Q: Which surface of cellular retinoic acid binding protein 2 does this 63-residue minibinder cover?

Target: MSNFSGNWKIIRSENFEELLKALGVNMMLRKIAVAAASKPTVEIKQDGDNFYIKTSTTVRTTEINFKIAEEFEDQTVDGRPCKSLVKWERENKMVCEQRLLKGDGPRTTWTRELTNDGELILTMTADDVVCTRVYVRE

Starting binder: SFLYGPGPMTAEEKIRLLRIIYEIAKEDQGGRPPTTQEVIDILKPFPDVTPDDVRAFLKEVNQ

Predicted starting complex, target first:
Amino acid sequence: MSNFSGNWKIIRSENFEELLKALGVNMMLRKIAVAAASKPTVEIKQDGDNFYIKTSTTVRTTEINFKIAEEFEDQTVDGRPCKSLVKWERENKMVCEQRLLKGDGPRTTWTRELTNDGELILTMTADDVVCTRVYVRE
Amino acid sequence: SFLYGPGPMTAEEKIRLLRIIYEIAKEDQGGRPPTTQEVIDILKPFPDVTPDDVRAFLKEVNQ
Repeated sequence: MSNFSGNWKIIRSENFEELLKALGVNMMLRKIAVAAASKPTVEIKQDGDNFYIKTSTTVRTTEINFKIAEEFEDQTVDGRPCKSLVKWERENKMVCEQRLLKGDGPRTTWTRELTNDGELILTMTADDVVCTRVYVRE
Repeated sequence: SFLYGPGPMTAEEKIRLLRIIYEIAKEDQGGRPPTTQEVIDILKPFPDVTPDDVRAFLKEVNQ
């Protein structure tokens, strides 16, 4: 019966700049991204296996819509066009694998997990580098 | 997801991005405002923000 739906605010972020560095983002853009993404909010609407996720920062609002097990058009965290496929790893944890549409680059994934304590944990990976961001309901 | 994501940037989003770039670049350069070309080079991964957008922004800021 767990449900990802809600409005979420960030309470902890680890290795976001390191993740961007692993993706080849230049130093100036890393500073900008860290500043812009310091206090994101996230709105999730879940209906069964259908998800809407809106992320709002001081600079930008972005939205994705997807269904579990159905590939969709997306972008990696550093802005490269990709195909994303989200599957349930277990109840309350989804895993997204991404495949670049053009060129080569670090392998990227993300996970979203709802904990028993009511936290939403987002992980983002680039090869062996892992960024962790933790949210709570507003 | 944060700066990057599917879909075009709005005019307001472009201005916010340009403002942040300007302030951070200026701070990094000891108070010297960035030039038009410096901002354009930083924004290479953001094709939605055109050189004309940069010029208009810098014209307003430098008044």

A: It covers a largely hydrophobic helical patch, including target L29, I32 and A36, and the neighbouring loops bearing V59, R60 and V77. The binder meets them with its N-terminal loop, its first helix and the region around the end of its second. All structures and binding effects here are computed, not measured, and may be mistaken.

Q: What does M9->W do in the binder's N-terminal loop?

A: Predicted binding is about the same, so the parent sequence stays. Methionine rests against target R60, and tryptophan reaches V59 as well, but the added contact brings no evident benefit.

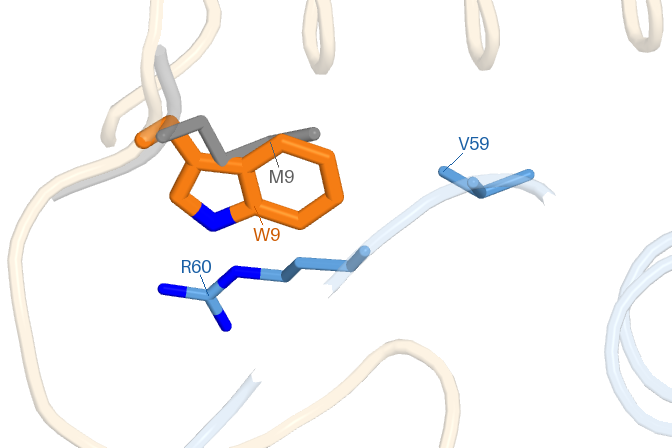
M9->W beside target V59 and R60, with the old side chain gray, the new one orange and target residues blue. Throughout, dashed lines are the polar contacts of just the one model drawn; some don't hold up in repeat predictions, and the text doesn't count them.

Q: And G5->S, in the same loop?

A: This mutant is a better predicted binder and becomes the parent sequence. The glycine backbone hydrogen-bonds to target R60 and Q75, whereas serine lies against R60, and binder E13 shifts its packing from R60 to V59. Serine may help by restricting a flexible loop, though the contacts alone don't explain the gain.

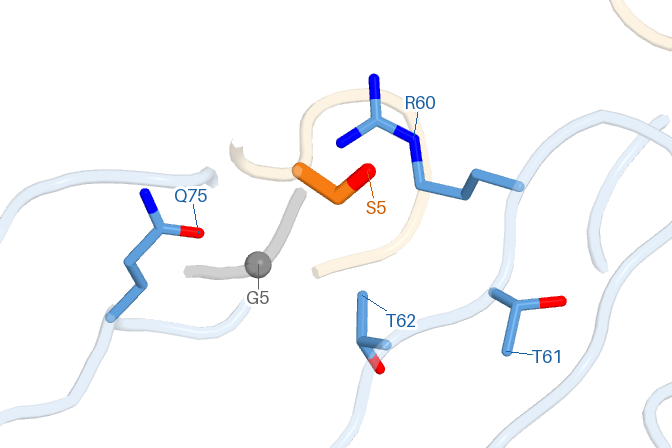
G5->S with target R60, T61, T62 and Q75.

Q: With S5 in place, how does F2->H + Y4->R + I21->F fare?

A: It is a far poorer predicted binder. In the parent sequence, F2 nestles among target F16, L20, A33 and V77, Y4 grazes the surface, and I21 in the first helix meets I32. The mutant cannot be placed reliably, so its contacts are unknown and no single substitution can be blamed.

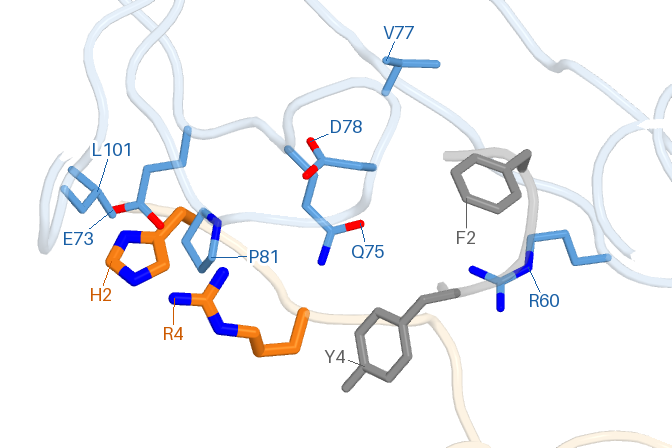
F2->H and Y4->R laid onto the parent's pose, near target R60, Q75, V77 and D78.

Q: What about the loop substitution G7->N?

A: The result is a poorer predicted binder. G7 has no stable target contact, while N7 and its neighbour P8 both form backbone hydrogen bonds to target R60. Binder I24, however, loses target M28. Perhaps the loop needs a shape that glycine adopts more easily.

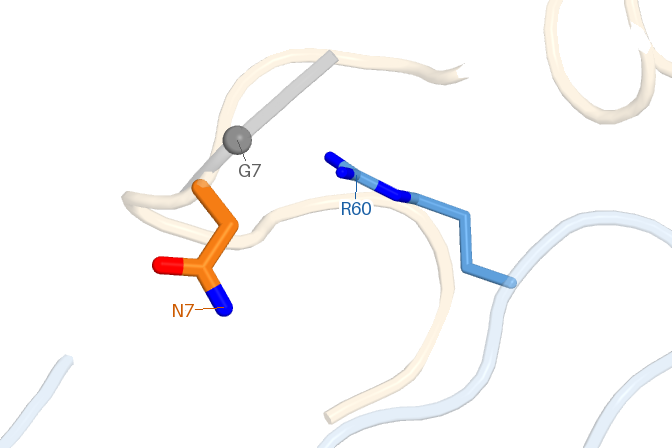
G7->N next to target R60.

Q: How does the first helix take I20->F?

A: That makes a much poorer predicted binder. Isoleucine fits against target I32, A36 and T58. Phenylalanine keeps the first two and trades T58 for A35 and V59, while binder E13 and R16 lose their packing on V59 and T58. The ring may be too bulky to let its neighbours sit as before.

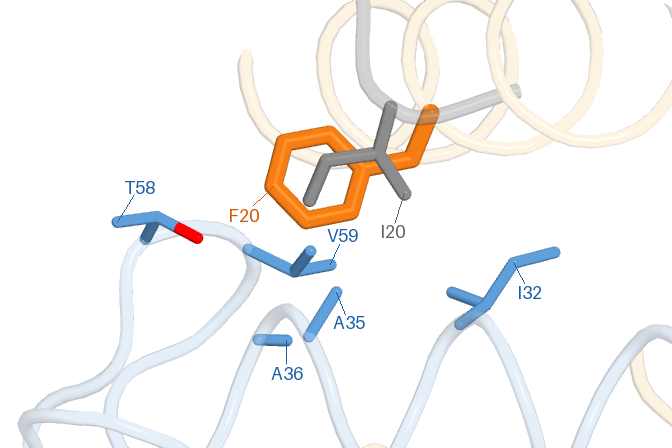
I20->F among target I32, A35, A36, T58 and V59.

Q: And L17->Y, a turn earlier?

A: It too is a far poorer predicted binder. Leucine touches target V59, and tyrosine adds I32, but binder L3, E13 and R16 lose packing on I32, V59 and T58 respectively. A large ring with a polar tip probably crowds this aliphatic patch.

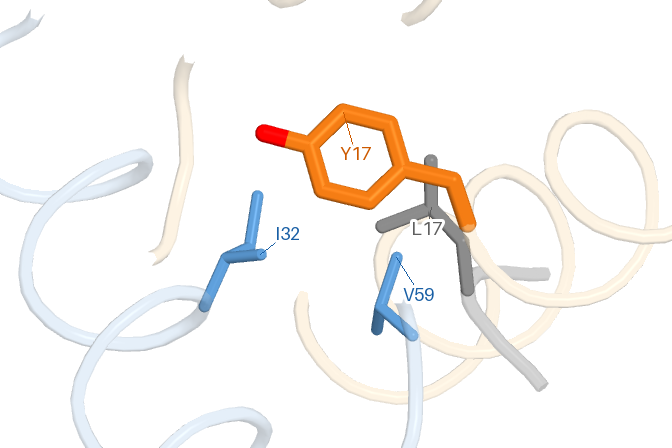
L17->Y with target I32 and V59.

Q: What happens with F2->D, near the N-terminus?

A: The mutant is a much poorer predicted binder. Aspartate gives up the ring's hydrophobic contacts and only brushes target T55 and V77. Binder L3 also loses I32, and I24 loses M28. A small charged group is costly to remove from water and likely cannot fill this greasy site.

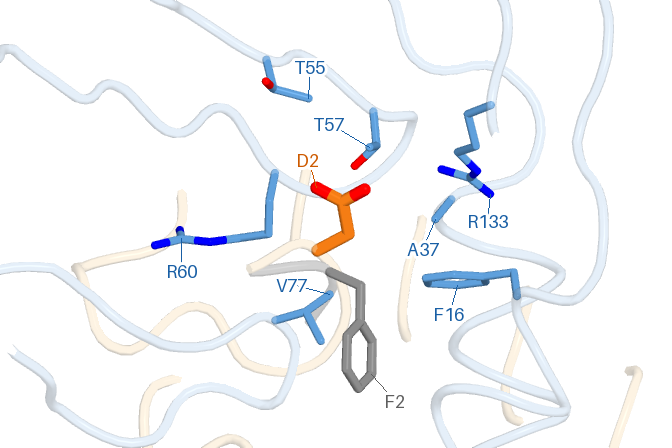
F2->D amid target F16, T55, V77 and R133.

Q: What comes of R16->A + I24->D + F46->M?

A: Together they give a far poorer predicted binder. In the first helix, alanine loses R16's hydrogen bond to the target T58 backbone. D24 keeps target M28 and forms a salt bridge with K31, but lacks isoleucine's contact with I32. Loop residue 46 still meets L29. The new charge pair apparently cannot offset the losses, whose separate costs are unknown.

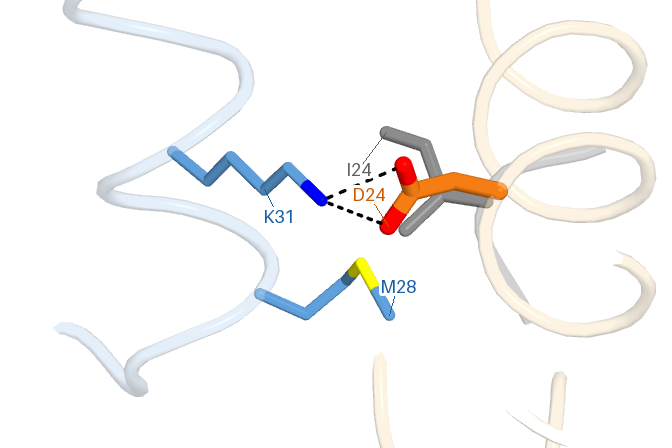
I24->D by target M28 and K31, with the old binder laid onto the new pose.

Q: How about F2->R + L3->R + S5->R?

A: This is a poorer predicted binder, and its pose shifts. R2 leaves the hydrophobic site and skims target N65 and E73. Position 3 loses target I32 and A33, and position 5 loses R60, with neither finding a steady partner. So much positive charge plausibly suits neither the nonpolar surface nor the nearby R60.

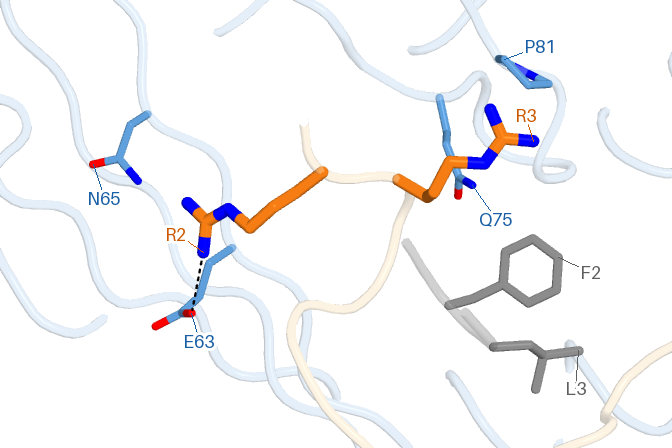
F2->R and L3->R near target E63, N65, Q75 and P81, with the old binder laid onto the new pose.

Q: Does P45->L, in the loop after the second helix, change anything?

A: It yields a poorer predicted binder. Both side chains lie against target L29, so the contacts offer no explanation. Proline's rigidity may help shape this loop.

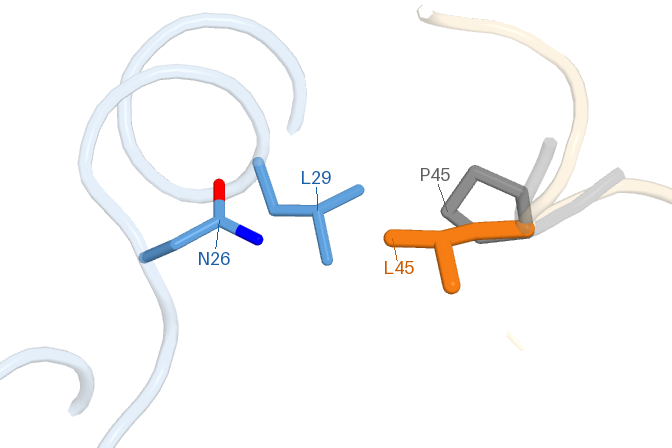
P45->L beside target N26 and L29.

Q: Where does S1->T + F2->W + L17->V land?

A: It is a much poorer predicted binder, although the contacts look similar. T1 settles on target V77, which serine only grazes. W2 keeps L20, A33 and V77 but loses F16, and V17 still meets V59. An oversized ring or a shortened helix side chain could be responsible, but their effects aren't separated.

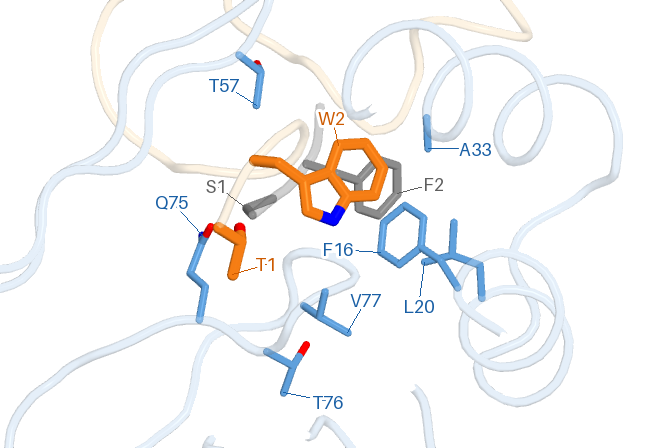
F2->W and S1->T with target F16, L20, A33 and V77.

Q: And F2->K + R16->M + I20->Q?

A: A far poorer predicted binder results, in a shifted pose. K2 retains target V77 but exchanges the other hydrophobic partners for a salt bridge to D74 and a hydrogen bond to the Q75 backbone. M16 loses the hydrogen bond to T58, and Q20 holds only I32. Binder E13 and L17 also leave V59. The new polar contacts seem a poor replacement for that packing.

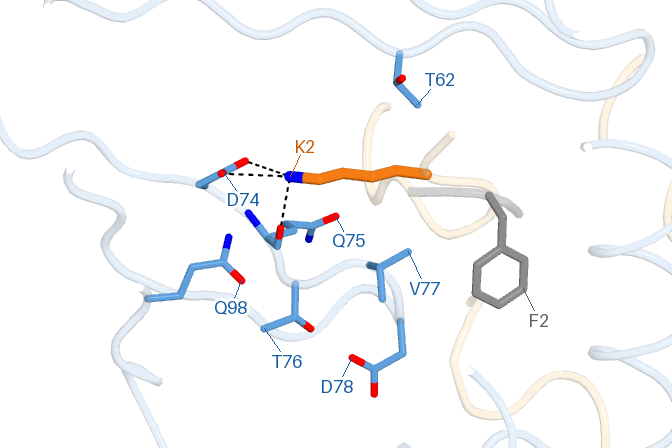
F2->K near target D74, Q75 and V77.

Q: What is the effect of E13->D in the first helix?

A: The mutant is a much poorer predicted binder. Glutamate leans on target V59, while aspartate scarcely reaches T58 or V59, and binder L3 loses I32. Since the charge is unchanged, the likely causes are aspartate's shorter reach and its weaker preference for helices.

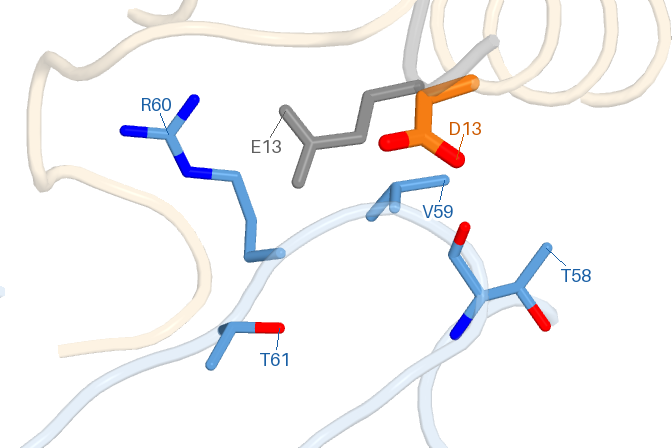
E13->D alongside target T58, V59, R60 and T61.

Q: How does S1->Q + S5->E + F46->R compare with the parent sequence?

A: It is a far poorer predicted binder. Position 1 remains loosely engaged, E5 loses serine's contact with target R60, and binder L17 loses V59. Where F46 rests on target L29, R46 sits close to R60. Repulsion between the two arginines may contribute.

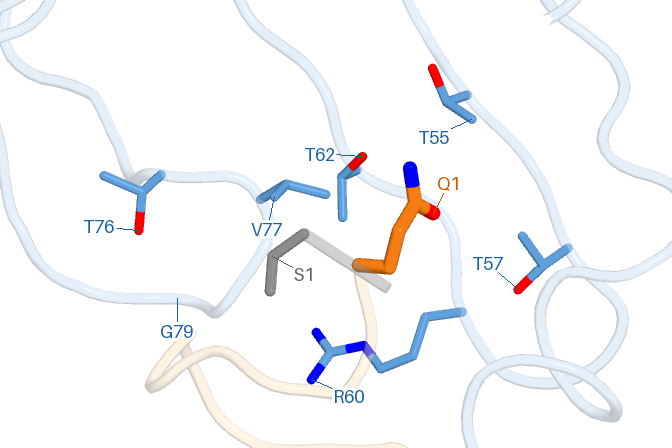
S1->Q with target T55, T62 and V77.

Q: What about Y4->F + I24->V + D28->E?

A: This combination is a better predicted binder, and all three substitutions enter the parent sequence. Y4 only skims target T62 and Q75, whereas F4 packs against V25 and D78. In the first helix, V24 keeps target K31 and I32 but releases M28, and E28 lies along M28 and K31 in place of aspartate's salt bridge to K31. Binder F46 loses L29. Dropping the hydroxyl may let the ring settle, and the longer glutamate may cover what valine vacates, but the credit is shared.

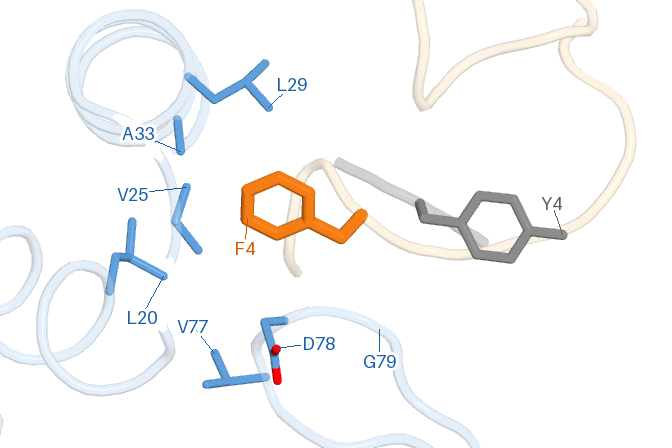
Y4->F among target L20, V25, V77 and D78.

Q: From that parent sequence, what does M9->L + L17->V + A25->F do?

A: It produces a much poorer predicted binder. The three positions keep their respective target partners, R60, V59 and M28. Nearby, binder E13 loses V59 and R16 slides from T58 to V59. Both mutants containing L17->V fare badly, which casts suspicion on valine without isolating it.

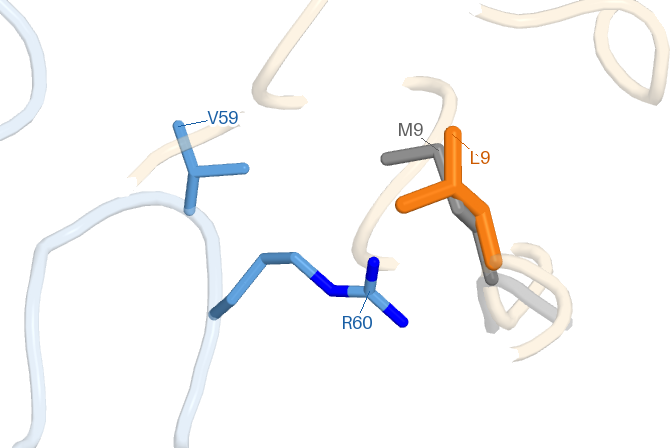
M9->L beside target V59 and R60.

Q: And S1->N + F4->R + V24->I?

A: That mutant is a poorer predicted binder. N1 loses serine's backbone hydrogen bond to target T62, R4 moves from V25 and D78 to Q75, and position 24 keeps K31 and I32. Binder F2, L3 and S5 each lose a contact too, suggesting a loosened loop that a new salt bridge from E28 to target K31 cannot make up for.

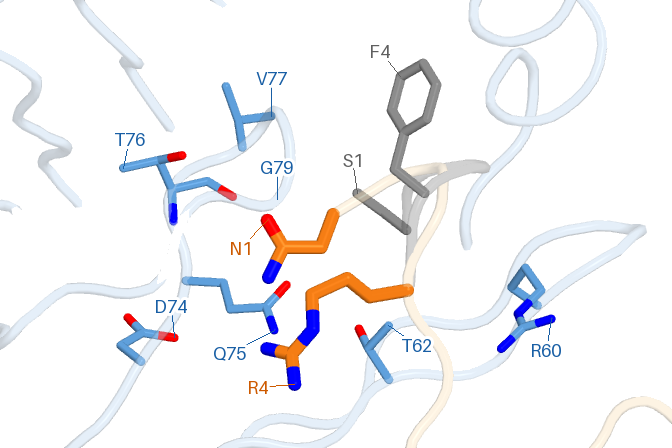
F4->R and S1->N near target T62, Q75 and V77, with the old binder laid onto the new pose.

Q: How does F2->I fare?

A: It is about as good a predicted binder as the parent sequence, which is retained. Phenylalanine here touches target F16, V77 and M124, while isoleucine touches F16, A37 and T57. The site thus seems to accept a suitably sized hydrophobic side chain without requiring a ring.

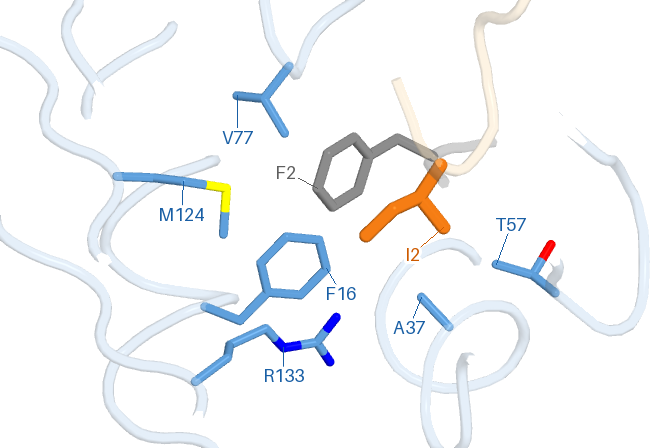
F2->I amid target F16, A37, T57, V77 and M124.

Q: Which design is best overall?

A: The one carrying Y4->F + G5->S + I24->V + D28->E. It is a far better predicted binder than the starting design, and its interface is modelled with confidence.

Final binder: SFLFSPGPMTAEEKIRLLRIIYEVAKEEQGGRPPTTQEVIDILKPFPDVTPDDVRAFLKEVNQ

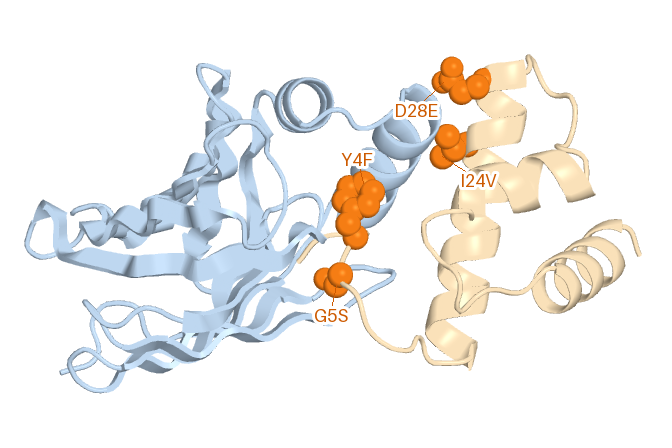
The final complex, with the target pale blue, the binder pale orange and side chains that differ from the start as orange spheres.

Q: So what does this target want from a binder?

A: The predictions favor closely fitted hydrophobic packing from the N-terminal loop and first helix. In the loop, that means phenylalanine or isoleucine at position 2 against target F16, with L3 on I32 and A33. Serine is preferred to glycine at 5, beside target R60, and glycine to asparagine at 7, while position 9 accepts methionine or tryptophan.

In the helix, they favor the longer acid at 13 and aliphatic L17 and I20, together covering target V59, I32 and A36, with R16 beside T58. Proline is preferred at 45, against target L29. Binder F4 on target V25, with V24 and E28 around K31, is supported only as a set.

The predictions argue against aspartate at 2 or 13 and aromatic bulk at 17 or 20. Less directly, the combined substitutions caution against positive charge in the N-terminal loop or near target R60. An added hydrogen bond, salt bridge or larger side chain does not assure better predicted binding, especially when neighbouring packing is lost.